Student: A tyrosine near the end of a helix, beside an acidic loop, marks the site on our target, a four helix bundle protein from Bacteroidota.

The target is: MFPFEQLEVYKKAYSANQKVYRLLKEKSTIPPFVKNQLGRACLSIMLNIAEGSAKVSARDRKNFFVIARGSAFECSALINFLYDEGEVTDILKVELYSAFDEISRMLFTMIRNLNN

The starting nanobody is: QVQLVESGGGSVQAGGSLRLSCAASGSISDFKSVGWFRQAPGKEREGVAALITKDGSTYYADSVKGRFTVSLDNAKNTVYLQMNSLKPEDTALYYCAANPKSKYGSSGPGYPAYWGQGTQVTVSA

In silico complex, binder last:
């Protein structure tokens, strides 16, 4: 078992990614360029958490977690846009907002704890 | 001003079914999405089921998926929630809620702008 598999922030990122994956797979009216942007951003969250967890130096770990947090912001912005365009229900919007906000706050704490 | 009025709540034994209705005073086609939220005692309000008015696509919370069905009757200006295989944990006050097409640039959680008063659903073991 890899160490990142036990991180709560990784589990949250993985769960959020599953919801986005299903949205993009099932919603045919979202233009492909938007689907690609959102999909890539959402994968970037979990993948940068995983890669960052493997780094030995605090500086390297922090850099990957900063990228993951930025990707969570990007996902939130894209979901807000899709919601305003009528592609996402109120329920999914609330669920994903909550997930990305929690992920961002967890990453912020992890980044702060790596500062010395 | 839009009003949403829920009906169809009541008491039922586990395994039973109920159908909730939400009548709107304005045209439901004027909303981006319409759906159902619920709040159990001591718990936060949570989303249950919703649909996108322009294409009929639906979304269900994991806890109700496969048991509940949301639908829209444009002619009757009414949204329905068919609840099957009810469990005691489905006991809650159920709200109809909607966002207008004019709502834009949502910040925070983006909760719906219009809410009904709620209808009680009680599921006994």
């Amino acid at each position: 078992m890899f160490p990142f598999e036990q991180l709560e922030v990784y589990k949250k990122a993985y769960s959020a990614n599953q919801k986005v994956y299903r949205l993009l797979k099932e919603k045919s009216t979202i233009p492909p360029f938007v689907k690609n942007q959102l999909g890539r951003a959402c994968l970037s969250i979990m993948l940068n958490i995983a890669e960052g967890s493997a780094k030995v130096s605090a500086r390297d770990r922090k850099n990957f977690f900063v990228i993951a947090r930025g990707s969570a912001f990007e996902c939130s912005a894209l979901i807000n846009f899709l919601y305003d365009e009528g592609e996402v229900t109120d329920i999914l919007k609330v669920e994903l907002y909550s997930a990305f906000d929690e992920i961002s706050r967890m990453l912020f704490t992890m980044i702060r704890n790596l500062n010395n | 001003q839009v009003q949403l009025v829920e009906s169809g709540g009541g008491s039922v034994q586990a395994g039973g079914s109920l159908r909730l209705s939400c009548a709107a005073s304005g045209s439901i086609s004027d909303f981006k999405s319409v759906g159902w939220f619920r709040q159990a005692p001591g718990k936060e309000r949570e989303g249950v089921a919703a649909l996108i008015t322009k294409d009929g696509s639906t979304y269900y919370a994991d806890s109700v998926k496969g048991r509940f069905t949301v639908s829209l009757d444009n002619a009757k200006n009414t949204v329905y929630l068919q609840m099957n295989s009810l469990k005691p944990e489905d006991t809650a006050l159920y709200y109809c809620a909607a966002n207008p097409k004019s709502k834009y640039g949502s910040s925070g959680p983006g909760y719906p702008a219009y809410w009904g008063q709620g209808t009680q659903v009680t599921v006994s073991a």

How are its mutants judged?

Tutor: Structures and outcomes alike are computed predictions about the interface, not measurements. Each mutant is built on and compared with the best design so far, the template. Changes are always in the binder, and target residues are identified as such.

Student: Consider S33R+N99D+Y104K. S33 in CDR1 and N99 in CDR3 hydrogen-bond to target D90, N99 also to target Y83, and Y104 in CDR3 grazes target D84 and E85. Does this raise, lower or preserve binding?

Tutor: It lowers predicted binding sharply. No reliable complex emerges, so no single change can be blamed.

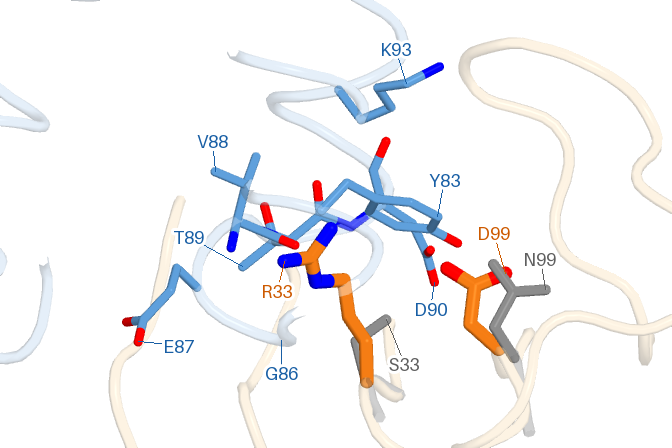
S33R+N99D is overlaid on the template's pose near target Y83 and D90, with old side chains gray, new ones orange and target residues blue. Here and below, any dashes link polar atoms that lie close in one sampled model; the discussion ignores those that don't recur across predictions.

Student: Explain what K54V+S106K+P109Y does. K54 in CDR2 bonds to the target's E85 backbone and pairs with its E87, while S106 and P109 in CDR3 rest on target Y83 and Y97.

Tutor: It greatly impairs modelled binding. V54 and K106 find no lasting partners, and Y109 only brushes target K93. Losing three footholds together probably explains it.

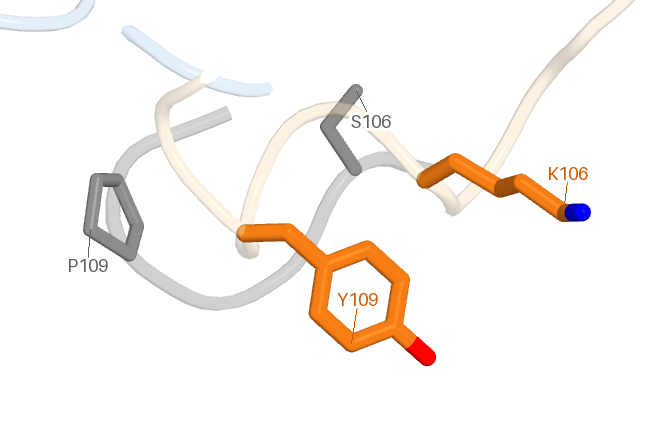
S106K+P109Y is shown with the template overlaid on the mutant's pose.

Student: Is complex formation favoured or disfavoured by K32S+Y104D? K32 in CDR1 forms a salt bridge with target D84, which Y104 grazes.

Tutor: Strongly disfavoured in the prediction, with no dependable placement. Removing a positive charge and adding a negative one plausibly suits this acidic patch poorly.

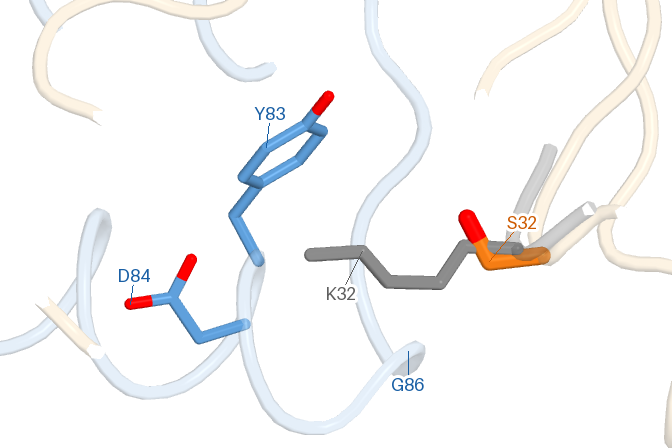
K32S is shown with target Y83, D84 and G86.

Student: Consider S33K+D55E+Y59W. S33 bonds to target D90. In CDR2, D55 pairs with target K27, and Y59 lies across target T89, I91, L92 and E95. Does binding rise, fall or hold?

Tutor: It is predicted to fall steeply. All three side chains grow, so crowding is possible, but the pose is too uncertain to tell.

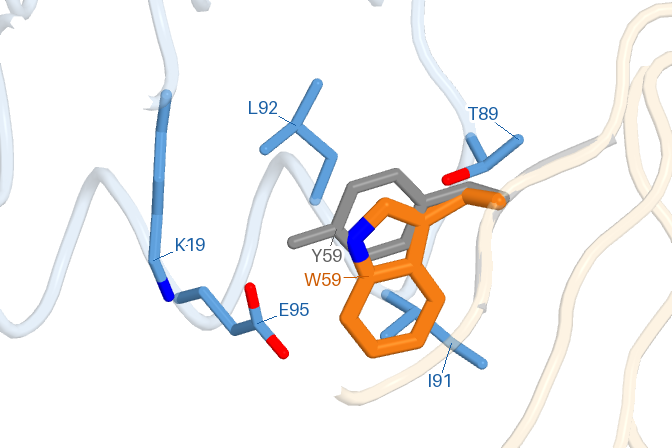
Y59W is overlaid on the template's pose beside target T89, I91, L92 and E95.

Student: Explain the effect of T53V+N99D. T53 in CDR2 has no stable target contact, while N99 bonds to target Y83 and D90.

Tutor: It enhances predicted binding, and this mutant becomes the template. D99 both bonds to and presses against target Y83 but lets go of target D90. V53 makes no lasting contact, though neighbouring I52 now reaches target E87. Either change might improve the fit. Evidently N99D is tolerated when S33R and Y104K are absent and V53 is present.

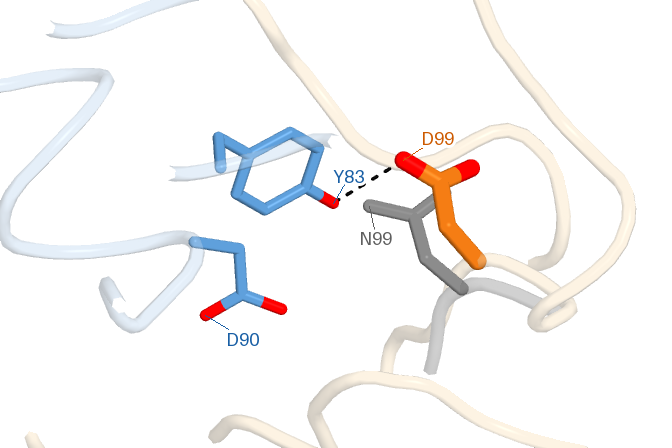
N99D is shown with target Y83 and D90.

Student: Is the complex favoured or disfavoured by G105R? This CDR3 glycine bonds through its backbone to target D84.

Tutor: Disfavoured, by the prediction. Arginine keeps that bond but gains no salt bridge. The contacts don't explain the drop; perhaps the loop needs glycine's flexibility.

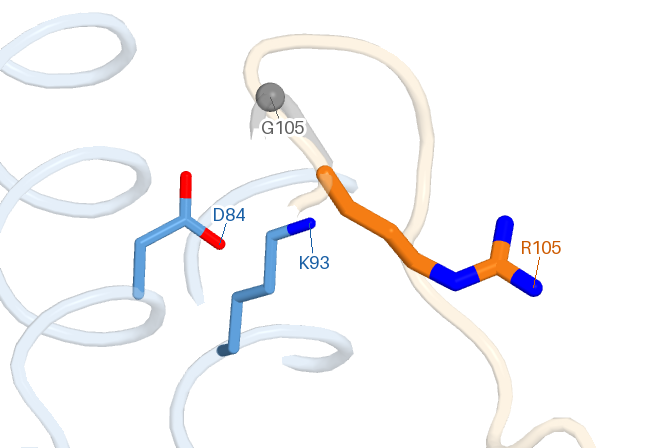
G105R is shown with target D84 and K93.

Student: Consider Y111H in CDR3, where tyrosine leans on target V94. Does it raise, lower or preserve binding?

Tutor: It lowers computed binding. Histidine has no persistent target contact, and its smaller, polar ring may suit this spot less well.

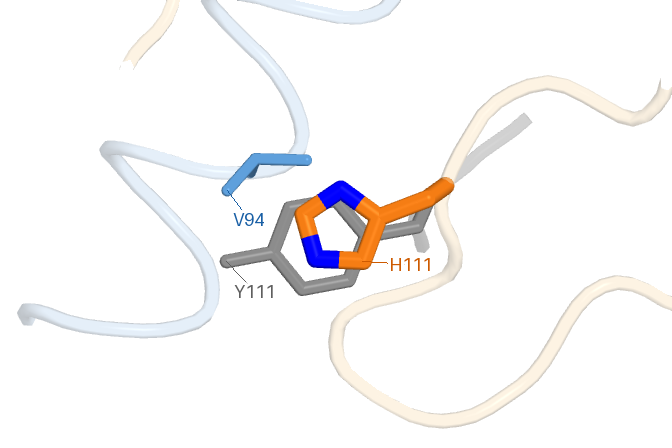
Y111H is shown with target V94.

Student: Explain what I52T does. This CDR2 isoleucine lies along the target loop from G86 to T89.

Tutor: It leaves predicted binding about unchanged, so the template keeps I52. Threonine covers only target V88 and T89, but S33 now touches target T89 and binder S57 bonds to target K27, which may compensate.

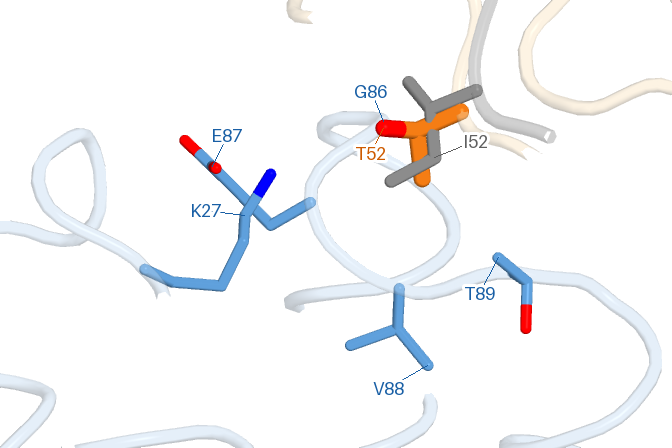
I52T is shown with target K27 and G86 through T89.

Student: Does S33G+L51W+P109L favour or disfavour the complex? In this template S33 bonds to the target's D90 backbone, L51 in CDR2 skims its T89, and P109 sits on its Y97.

Tutor: The prediction disfavours it heavily and offers no trustworthy pose. Altered loop shapes could be responsible, but the changes can't be separated.

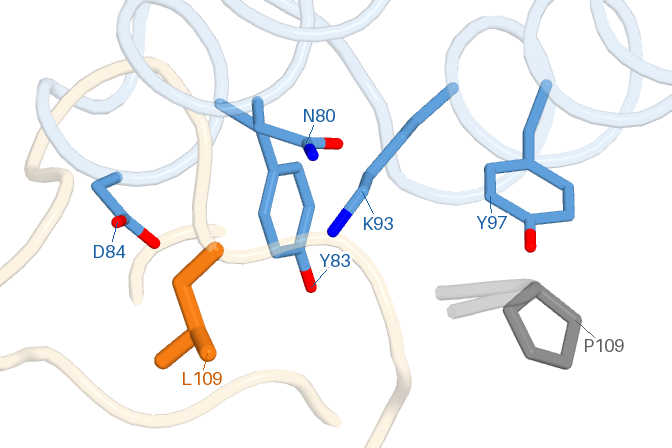
P109L is overlaid on the template's pose near target Y83, K93 and Y97.

Student: Consider A50D+K103R+S107G. A50 in CDR2 nestles against target T89 and I91. In CDR3, K103 grazes target D84, and S107 grazes target N80 and K93. Does binding rise, fall or hold?

Tutor: It is predicted to rise, and all three changes enter the template. D50 keeps alanine's packing and adds hydrogen bonds to target T89 and the backbone of target D90 and I91. R103 and G107 make only glancing contact. A carboxylate accepts bonds from backbone NH groups well, which may outweigh the nearby negative charge of target D90, though this mutant doesn't isolate D50.

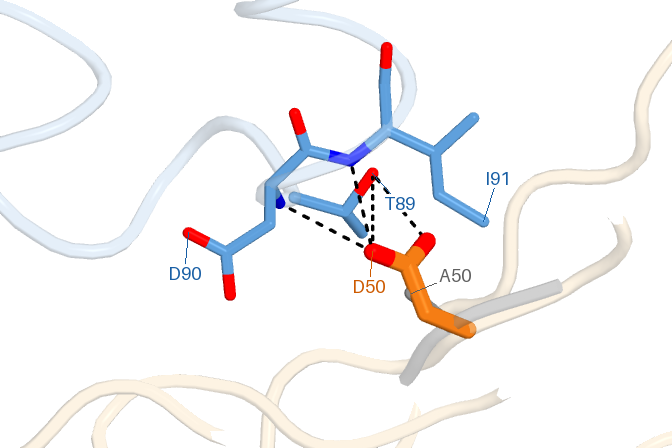
A50D is shown with target T89, D90 and I91.

Student: Explain what D50S+P109L does, given D50's bonds to that loop and P109's seat on target Y97.

Tutor: It severely impairs expected binding. Serine retains the packing and the bond to target T89 but loses both backbone bonds, while L109 touches target Y97 and S98. The lost bonds, the loss of proline's rigidity, or both could account for it.

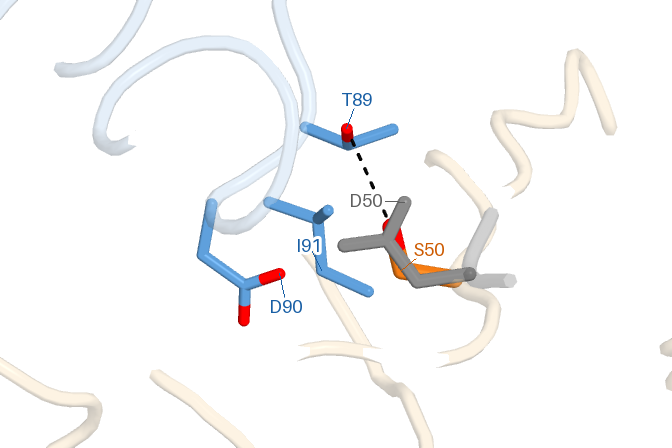
D50S is shown with target T89, D90 and I91.

Student: Is complex formation favoured or disfavoured by Y111L? The tyrosine still leans on target V94.

Tutor: Favoured in the model, so L111 joins the template. Leucine merely brushes target D90, but K54 gains a salt bridge with target E87, and the G107 and G108 backbones bond to target K93 and N80. Histidine, on an earlier template, also lost target V94, so that contact can't explain both outcomes. Leucine may let CDR3 settle better.

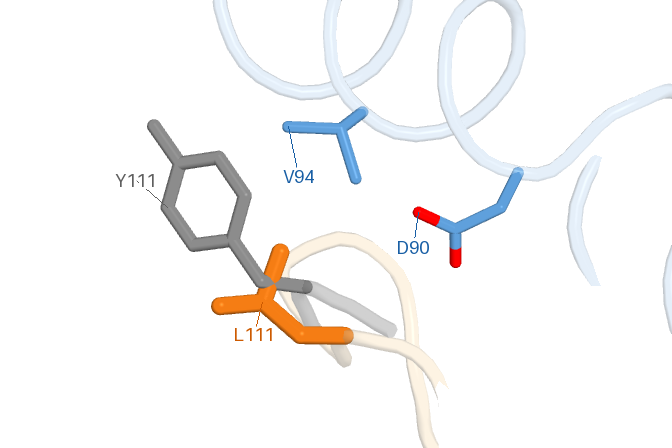
Y111L is shown with target D90 and V94.

Student: Consider I52L, where isoleucine covers target G86 through T89. Does it raise, lower or preserve binding?

Tutor: It roughly preserves predicted binding, and I52 stays. Leucine covers the same stretch. Together with threonine, it suggests that this position tolerates some variety in shape.

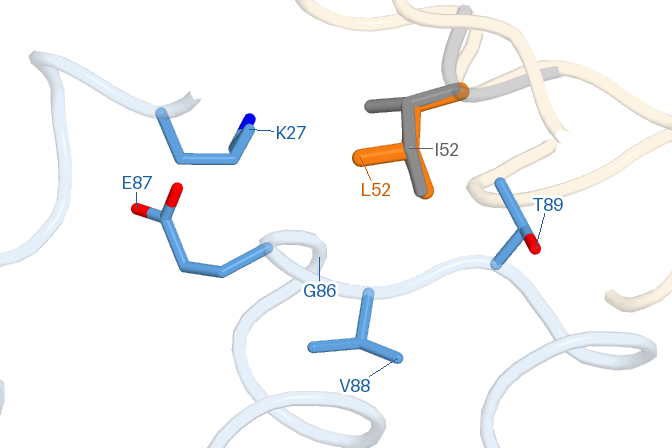
I52L is shown with target K27 and G86 through T89.

Student: Explain the effect of D99L. The aspartate lies against target Y83 and hydrogen-bonds to it.

Tutor: It greatly impairs computed binding. Leucine still touches the tyrosine but cannot make the hydrogen bond, and K32 trades its salt bridge with target D84 for a backbone bond. A polar residue here, as both asparagine and aspartate are, probably secures target Y83 and may help position K32.

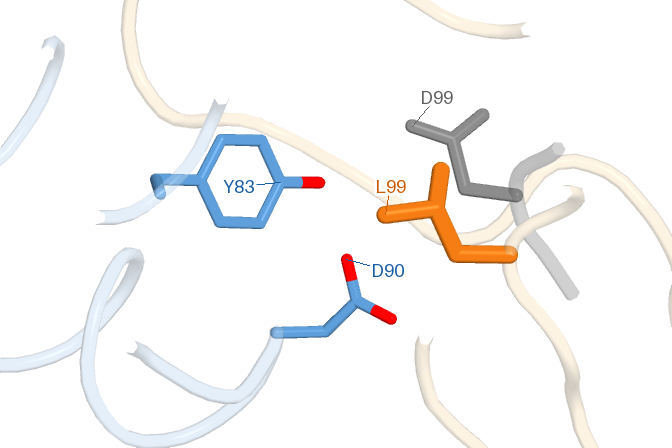
D99L is shown with target Y83 and D90.

Student: Is the complex favoured or disfavoured by D55N+Y59L+P109S? D55 pairs with target K27 but lies near the like charge of target E87. Y59 covers the patch around target I91, and P109 meets target Y97.

Tutor: Strongly disfavoured, with no convincing complex predicted. Any relief of repulsion seems outweighed by disturbing three contact points.

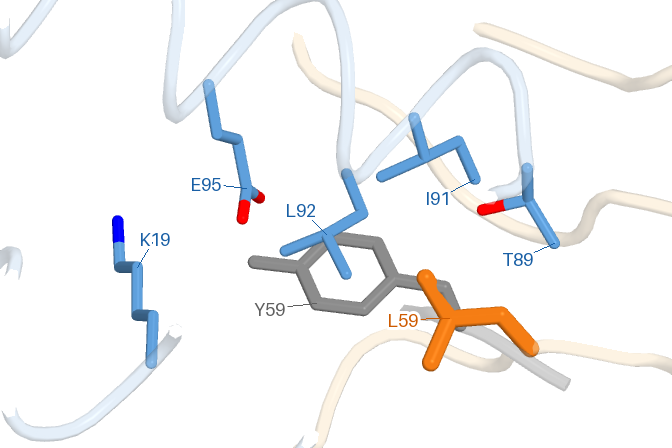
Y59L is shown with target T89, I91, L92 and E95.

Student: Consider G108L in CDR3, where the glycine backbone bonds to target N80. Does binding rise, fall or hold?

Tutor: Modelled binding falls. The bond disappears, and leucine finds no steady partner. A bulky side chain probably hinders the turn that glycine allows.

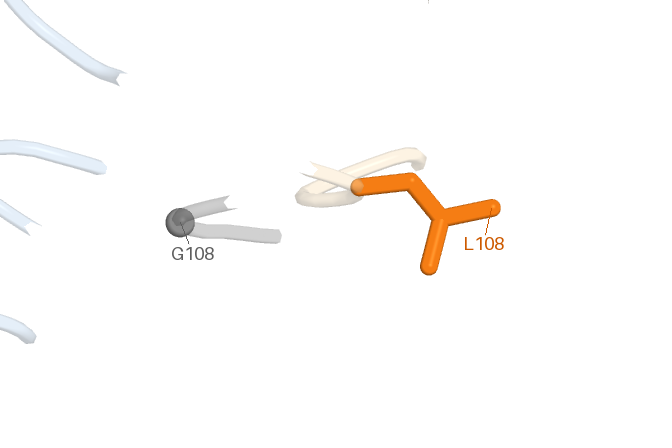
G108L is shown with the template overlaid on the mutant's pose.

Student: Explain what Y59N does. The tyrosine spans target T89, I91, L92 and E95, hydrogen-bonding to the last.

Tutor: It impairs predicted binding badly. Asparagine reaches only target T89. Framework F37 also parts from target I91, and S106 and G107 lose their bonds to target K93. The broad ring seems to steady the interface well beyond its own patch.

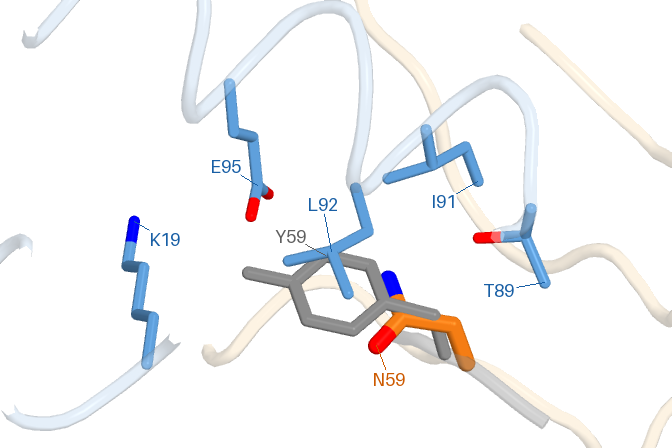
Y59N is shown with target T89, I91, L92 and E95.

Student: Is complex formation favoured or disfavoured by P109D, replacing the proline on target Y97?

Tutor: Disfavoured, according to the prediction. Aspartate leaves that ring and only skims target V94, while D99 now sits near the like charge of target D90. Proline's nonpolar ring likely suits an aromatic surface better than a carboxylate does.

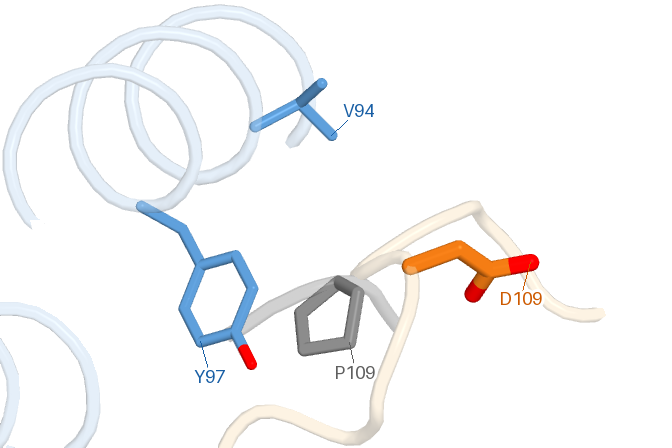
P109D is shown with target V94 and Y97.

Student: Which design is best overall?

Tutor: The one carrying A50D+T53V+N99D+K103R+S107G+Y111L. Its interface is confidently modelled, and it is predicted to bind far better than the start.

Its sequence is: QVQLVESGGGSVQAGGSLRLSCAASGSISDFKSVGWFRQAPGKEREGVADLIVKDGSTYYADSVKGRFTVSLDNAKNTVYLQMNSLKPEDTALYYCAADPKSRYGSGGPGLPAYWGQGTQVTVSA

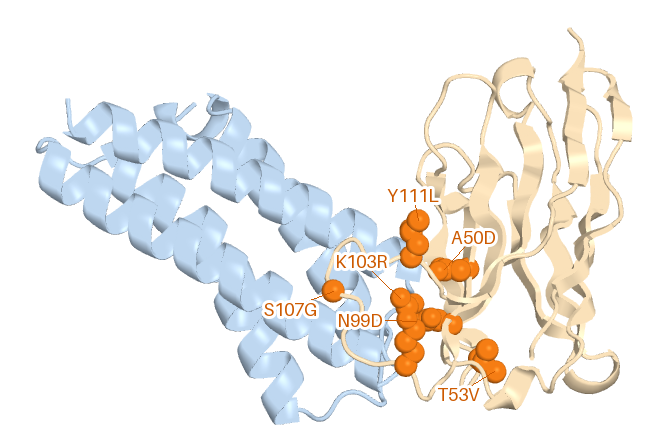
The whole final complex shows the target in pale blue and the binder in pale orange, with side chains that differ from the start as orange spheres.

Student: So what does this target want from a binder?

Tutor: The predictions favour a CDR2 that grips the target's loop and the start of the next helix. That means tyrosine at 59 over target I91, L92 and E95, aspartate at 50 bonding to the target backbone, and a medium-sized side chain at 52. K54 and D55 supply opposite charges for target E87 and K27.

Around target Y83 and D84, they favour a hydrogen-bonding aspartate at 99 and lysine at 32. CDR3 does best with glycines at 105 and 108, a backbone free to bond to target N80, D84 and K93, proline at 109 against target Y97, and leucine rather than tyrosine or histidine at 111.

They argue against a small polar residue at 59, a hydrophobic one at 99, an acid at 109 and bulk in place of those glycines. Although the site is acidic, no mutant that adds positive charge is predicted to bind better, so well-placed hydrogen bonds and loop shape appear to matter more than overall charge.